User: Which surface of the KEOPS complex Pcc1-like subunit from Methanobacteriaceae does this antibody Fv cover?
Target: MGIIEGVETELEMKFETQQDAEIVLRSVEPEIRTAPSERTSVNIDLSGNVLKIKIDAEDTTSLRASLNSYLRWVKLSYEVLELKKFVNRPSKN
Starting Fv: VH: QVQLVQSGAEVKKPGASVKVSCRASGYSVRVRVTSWVRQAPGQGLEWMGWIYALRRRTDYSQKLQGRVTMTTDTSTNTVYMELRTLQSDDTAVYYCARGTYYYTAGRILLQLDVWGQGTTVTVSS VL: DVVMTQSPLSLPVTLGQPASISCRSSQSLSKFLSKLGRNWFQQGPGQSPRRLIYKASKRASGVPDRFSGSGSGTDFTLKISRVEAEDVGVYYCMQPLQTPLTFGGGTKVEIK

Predicted structure:
């Protein structure tokens, strides 16, 4: 008898621009897409400058594994945004 | 409010091509998958393919491979489906539909959540 | 290709009575993936399809609570608890997990 039918979480990340959000989406989507878990489902939704990540998991073990992957994704997103800021600085002069 | 508005009905002769437009409002076609589905008179629904502009990817049904091309114009927020070398059995109502996609088990799960009003294409000699 | 088999093909119903439509998928999947593959659409006369149920039991926005989805394994069911006149039309199941996306053959619901 299964007491828990499934678990889910939703995370929002708001960026300064839609372009920033798109860069992050493009940088991390391949990593999520290739994860071969039959126990999790990840939706990444972009609306304007808001990137929303929804994780559905069969159980708490699968959710934890997915959240660990998300934490790596958040760290990567920060690094991508830092790189973008460097590349996009030259036009203010 | 999310909405998909398609171009008007078309009448074509065999061998011609048709290009149907699907203009979205309330979201960007660039960051969402758009599927095309057709329905011949009195028949069920047949998936034709999808386009995902952000990833520059298309996937066409094998039945239509070589005759169908899907493109986007992000400046007008419009998706196009072109079907070439039309035959009489291509007579159908053509729908665009927005996809909400999920990544699971190394695949893309594609939900079709918003549909256009349909475009009737009639192929007759 | 994944085959979606619907029954019945025609379903005459009396107003106010329940209706039930069955769908079977040829695709054998884990319990979790099977839920993701259970989707239902409604197409009223002369109308485009609209999503009713996705992820097995979630109702799309604006869908009345008289519509519900259930199922186990490869078999799943759309139920209408009390049919109303506006419910006439053709209902399709669909699997979203493997291209080509495939629909059931349809079930025409009519008021008798």

Expert: It covers a helical stretch from target E22 to R33, the following loop, and neighbouring strands carrying V42, D45 and D56. Numbering runs sequentially along each chain, without an antibody scheme. All structures and binding changes here are computed, not measured.

User: Would heavy-chain R55Q/Y102W be a gain or a loss for binding?

Expert: A large predicted gain, so this becomes the parent. In CDR-H2, R55 sits near the like-charged target R33. Glutamine removes that charge, keeps the hydrogen bond to the target R26 backbone and adds one to E29. In CDR-H3, the broader tryptophan covers target S41 as well as V42 and N43. Either edit could be responsible.

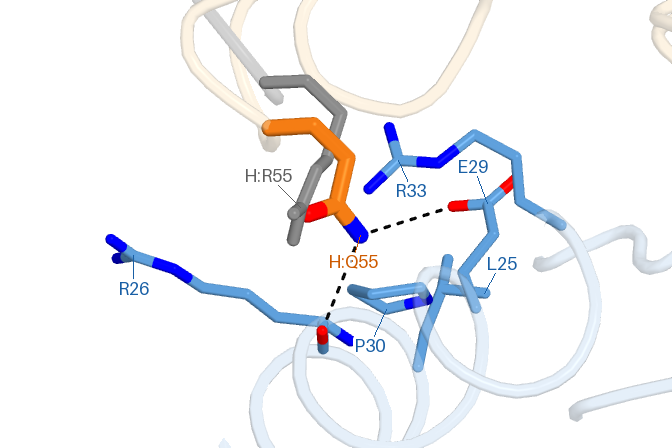
Heavy-chain R55Q near target R26, E29, P30 and R33, with the old side chain gray, the new one orange and target residues blue. Dashes in these pictures mark polar contacts in a single prediction; the text follows the consensus of the predictions, so the two can differ.

User: With heavy-chain T100S and light-chain F32L/K35R, does the binder become less sticky?

Expert: No, it is predicted to be about equally sticky, and the parent stays. In CDR-L1, leucine keeps target R39, T40 and E58 but loses S41 and A57, while R35 gains a salt bridge to target D56. These may offset each other. Heavy-chain 100 only grazes target N43 either way.

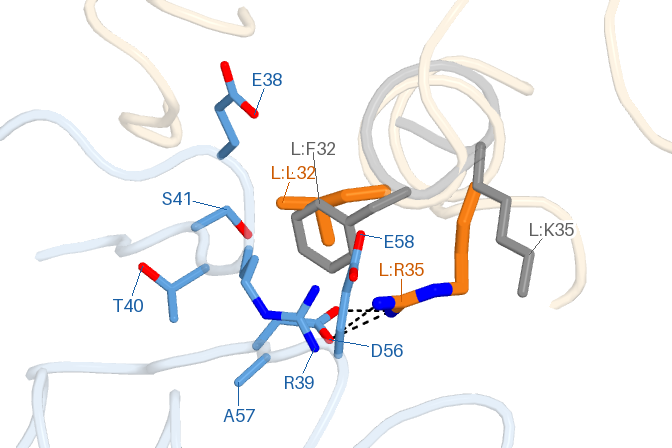
Light-chain F32L/K35R with target R39, T40, D56 and E58.

User: Does heavy-chain R30H/Y103Q weaken or strengthen binding?

Expert: It weakens predicted binding. Histidine in CDR-H1 gives up the salt bridge to target E22. Q103 in CDR-H3 still pairs with the target V42 backbone and adds a hydrogen bond to the R33 backbone, but loses the tyrosine's hydrogen bond and packing with E29. Either loss could matter.

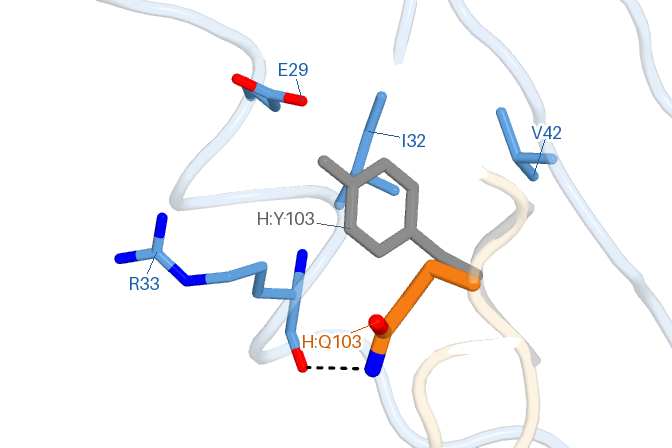
Heavy-chain Y103Q with target E29, I32, R33 and V42.

User: Would you expect heavy-chain Y52N/I108L to destabilise the complex?

Expert: Yes, the complex is predicted to be destabilised. Y52 in CDR-H2 lies against target E29 and hydrogen-bonds to it, whereas asparagine seems too short to reach. Heavy-chain V31 also slips off target E22. I108 gives up only a faint touch on target R33, making the tyrosine the likelier cause.

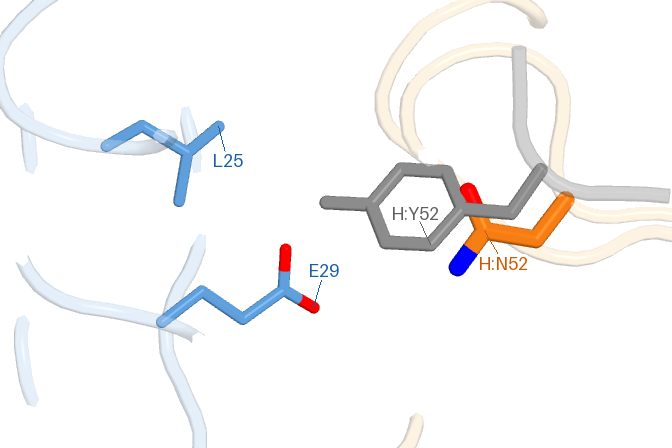
Heavy-chain Y52N with target L25 and E29.

User: Does heavy-chain Y103F/G106S with light-chain F32I do anything to binding at all?

Expert: Not really, it is neutral in the prediction and is not kept. F103 cannot hydrogen-bond to target E29, yet its ring still rests on E29, I32 and R33 and adds packing with V42 and I44, suggesting that the hydroxyl is dispensable. Heavy-chain 106 stays marginal, and light-chain I32 loses target R39 and A57.

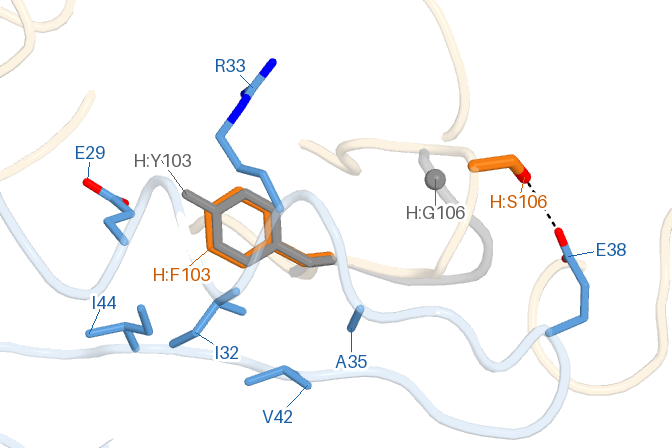
Heavy-chain Y103F/G106S with target E29, I32, R33, E38, V42 and I44.

User: What would you expect from heavy-chain Y103K with light-chain F32V?

Expert: Expect weaker binding. K103 retains the backbone pairing with target V42 but packs only on I32, and forms no salt bridge with E29. The small light-chain valine loses target T40, S41 and A57. Removing both rings probably leaves too little surface covered.

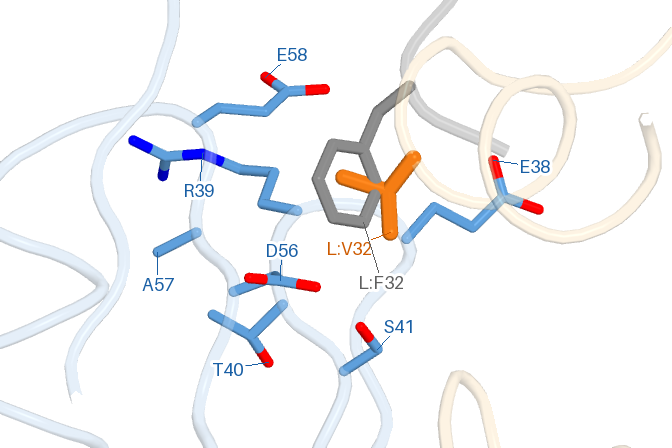
Light-chain F32V with target R39, T40, S41, A57 and E58.

User: Would heavy-chain Y52W/Q55R be a gain or a loss?

Expert: A predicted loss. Tryptophan lacks the tyrosine's hydroxyl and hardly meets target E29. R55 forms a salt bridge with E29, but loses the glutamine's contacts with target R26 and P30 and puts positive charge beside R33 again. The bridge apparently cannot make up for all this.

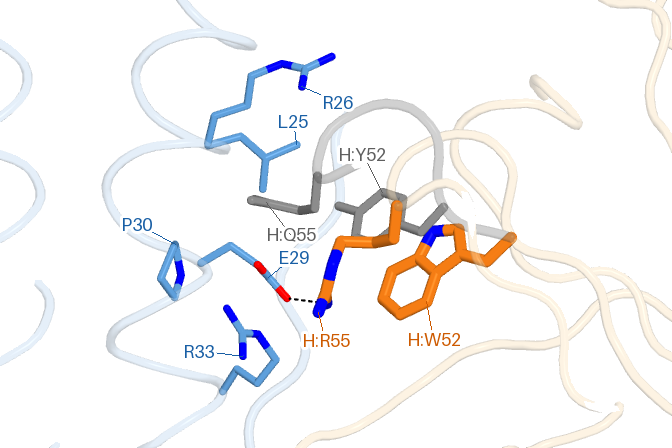
Heavy-chain Y52W/Q55R with target R26, E29, P30 and R33.

User: Does heavy-chain R30S with light-chain F32L make the binder less sticky?

Expert: No, predicted stickiness is about the same, so the parent stands. Serine abandons the salt bridge to target E22, while light-chain L32 keeps most of the ring's contacts and gains a hydrogen bond from its backbone to target E58. Unless that masks a cost, the bridge matters little, which points to Y103Q in the earlier R30H/Y103Q result.

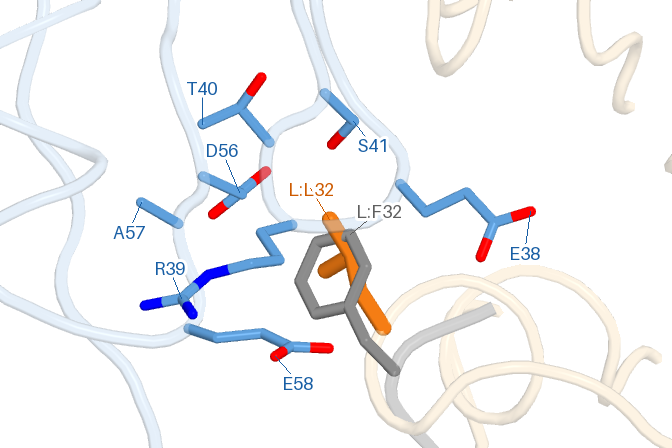
Light-chain F32L with target R39, T40, S41 and E58.

User: Does heavy-chain R32K/L54F with light-chain K55Y weaken or strengthen binding?

Expert: It greatly weakens predicted binding, and the pose shifts. Heavy-chain K32 still forms a salt bridge with target D45, and F54 adds target E22 to the leucine's L25 and R26. In CDR-L2, tyrosine replaces the salt bridge to target D56 with a hydrogen bond and packing. The lost charge or the bulkier rings may be responsible, but the contacts alone do not explain so large a drop.

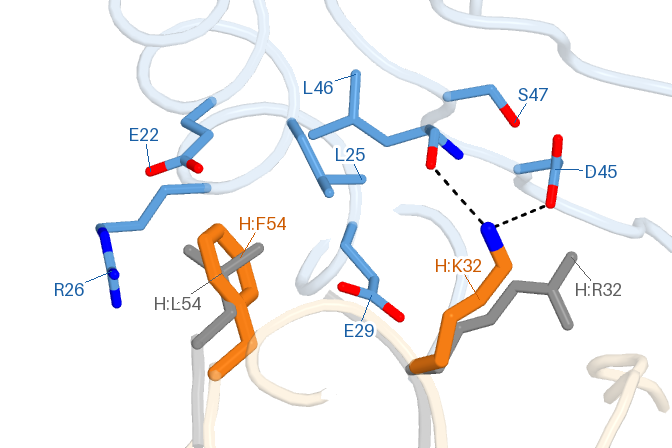
Heavy-chain R32K/L54F with target E22, L25, R26, D45 and L46.

User: Would you expect heavy-chain R32K/W102I/Y103H to destabilise the complex?

Expert: No, computed stability stays about the same, and the parent is unchanged. Lysine preserves the salt bridge to target D45. Histidine loses the hydrogen bond to target E29 but keeps a ring against E29, I32 and R33. I102 packs only on target N43, so the tryptophan's wider coverage seems dispensable in this combination.

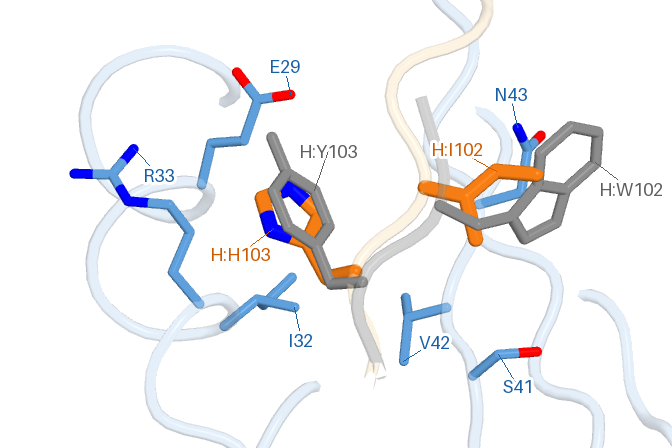
Heavy-chain W102I/Y103H with target E29, I32, R33, S41, V42 and N43.

User: Does heavy-chain W102L/Y103H with light-chain L36V do anything to binding?

Expert: Yes, it weakens it in the prediction. L102 likewise keeps only target N43, but this time H103 leaves target E29 and hydrogen-bonds to the I32 and R33 backbone. Light-chain 36 just brushes target S41 either way, while light-chain K55 and K58 come near the positive target K54. That repulsion and the lost E29 contact are plausible causes.

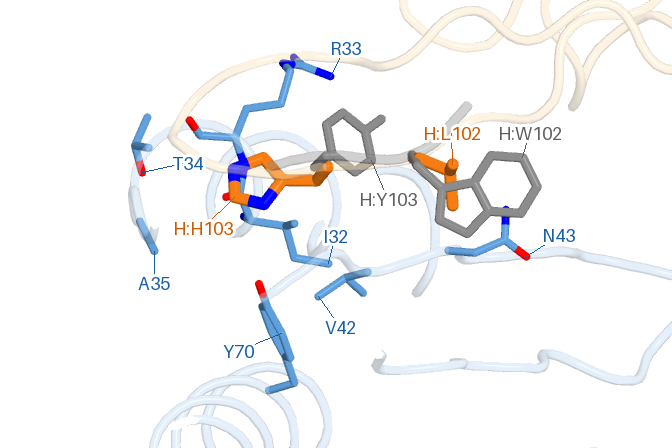
Heavy-chain W102L/Y103H with target I32, R33, V42 and N43.

User: What would you expect if heavy-chain L54M/G106S were applied?

Expert: Expect weaker binding. Methionine trades packing on target R26 for E22, keeping L25 and adding a hydrogen bond from its backbone to R26. S106 loses the glycine's faint contacts around target R33. Since G106S appears in a neutral trial, the flexible methionine may fit the helix less well than leucine, though neither edit is isolated.

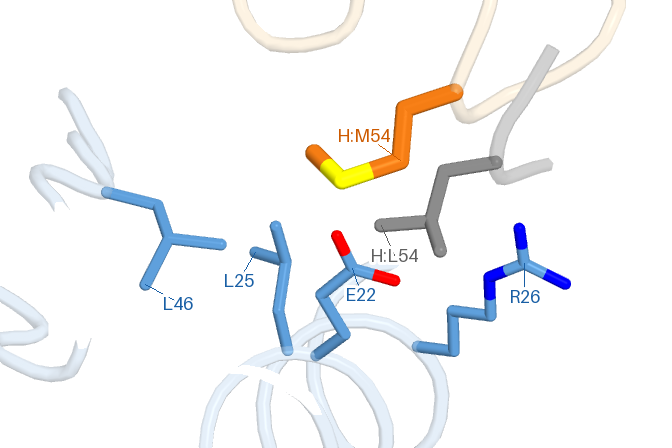
Heavy-chain L54M with target E22, L25, R26 and L46.

User: Would heavy-chain Y101A with light-chain K31P/F32L be a gain or a loss?

Expert: A predicted gain, and this is the new parent. Alanine gives up packing on target E29 but keeps its backbone hydrogen bond to N43. Further along CDR-H3, T104 gains contacts with target E38 and S41, and G106 pairs with the target R33 backbone, so removing the ring may let the loop settle. Light-chain L32 exchanges target A57 for D56. P31 skims target E58, which the lysine does not, and may stiffen CDR-L1. The credit cannot be divided.

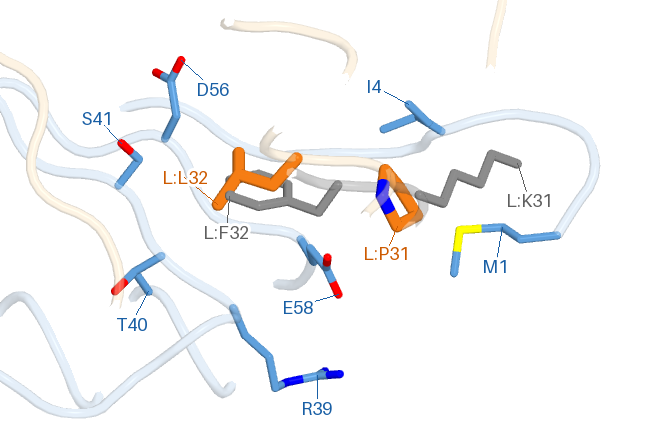
Light-chain K31P/F32L with target R39, T40, S41, D56 and E58.

User: With heavy-chain R32Y and light-chain P31A, does the binder become less sticky?

Expert: Yes, it is predicted to be less sticky. Tyrosine still lies against target D45 but cannot form a salt bridge, and alanine loses the proline's slight touch on target E58. The newly gained contacts of heavy-chain T104 and G106 also vanish. The missing charge, a looser CDR-L1 or both could explain it.

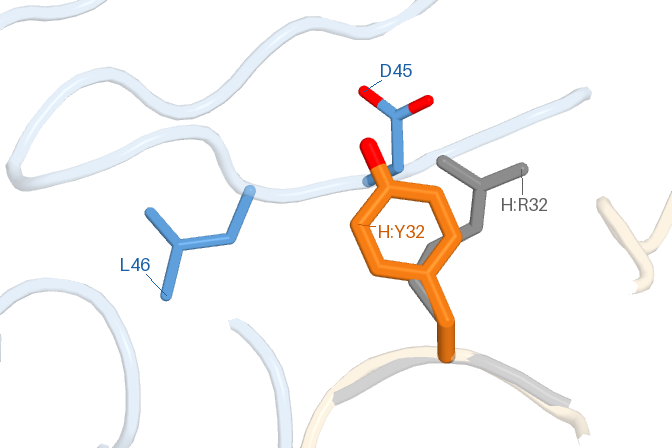
Heavy-chain R32Y with target D45 and L46.

User: Does heavy-chain L54S/G106S with light-chain K35Y weaken or strengthen binding?

Expert: It sharply weakens predicted binding, and the binder changes pose. S54 leaves target L25 and R26 and hydrogen-bonds to D56 instead. S106 loses the backbone pairing with target R33, and light-chain Y35 forfeits the salt bridges that K35 makes to target E8 and D56 in this parent. Heavy-chain R30 and V31 lose their contacts too. Removing several anchors together probably undoes the arrangement.

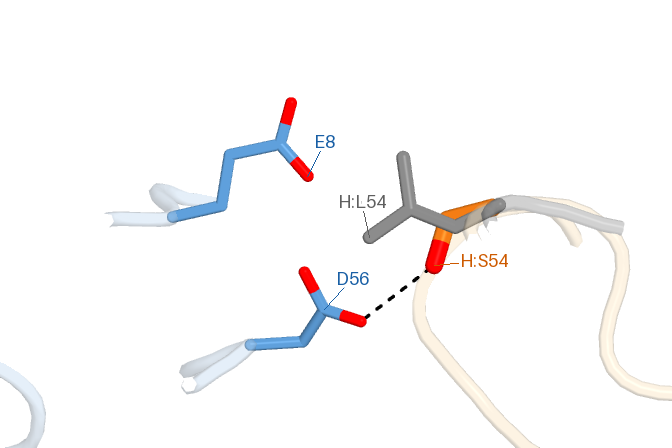
Heavy-chain L54S with target E8 and D56, with the old binder laid onto the new pose.

User: Which design comes out best, and what does this target want?

Expert: The best carries heavy-chain R55Q/Y101A/Y102W and light-chain K31P/F32L. It is predicted to bind far better than the start, with a confidently modelled interface.
Final Fv: VH: QVQLVQSGAEVKKPGASVKVSCRASGYSVRVRVTSWVRQAPGQGLEWMGWIYALQRRTDYSQKLQGRVTMTTDTSTNTVYMELRTLQSDDTAVYYCARGTAWYTAGRILLQLDVWGQGTTVTVSS VL: DVVMTQSPLSLPVTLGQPASISCRSSQSLSPLLSKLGRNWFQQGPGQSPRRLIYKASKRASGVPDRFSGSGSGTDFTLKISRVEAEDVGVYYCMQPLQTPLTFGGGTKVEIK

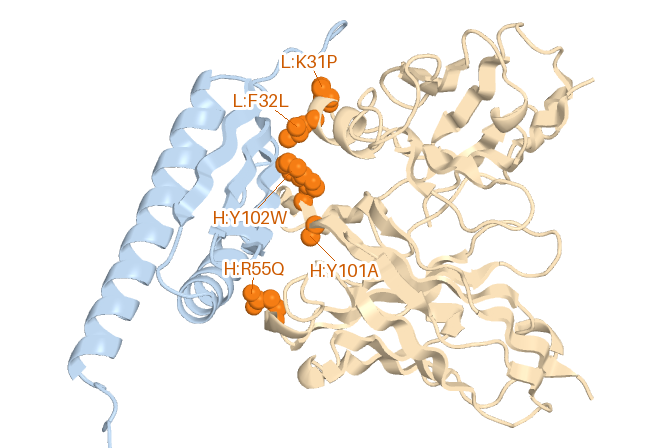
The whole final complex, with the target pale blue, the binder pale orange and side chains that differ from the start as orange spheres.

Judging from these combined edits, the predictions favor a CDR-H3 whose backbone bonds to target R33, S37, V42 and N43, with a small residue at heavy-chain 101, tryptophan at 102 and glycine at 106. Heavy-chain 103 suits a ring that stays against target E29, I32 and R33: tyrosine, phenylalanine or, less reliably, histidine.

On the target helix, they favor heavy-chain Y52 reaching E29, L54 lying on L25 and R26, and neutral Q55 near the positive R33. The acidic strands suit positive partners: arginine or lysine at heavy-chain 32 for target D45, and light-chain K35 and K55 for target D56. Light-chain 32 accepts phenylalanine, leucine or isoleucine over the target's R39 to S41 stretch and E58, with proline favored at light-chain 31.

The predictions argue against replacing heavy-chain Y52 or L54, putting glutamine or lysine at heavy-chain 103, restoring arginine at heavy-chain 55, or removing the charges facing target D45 and D56.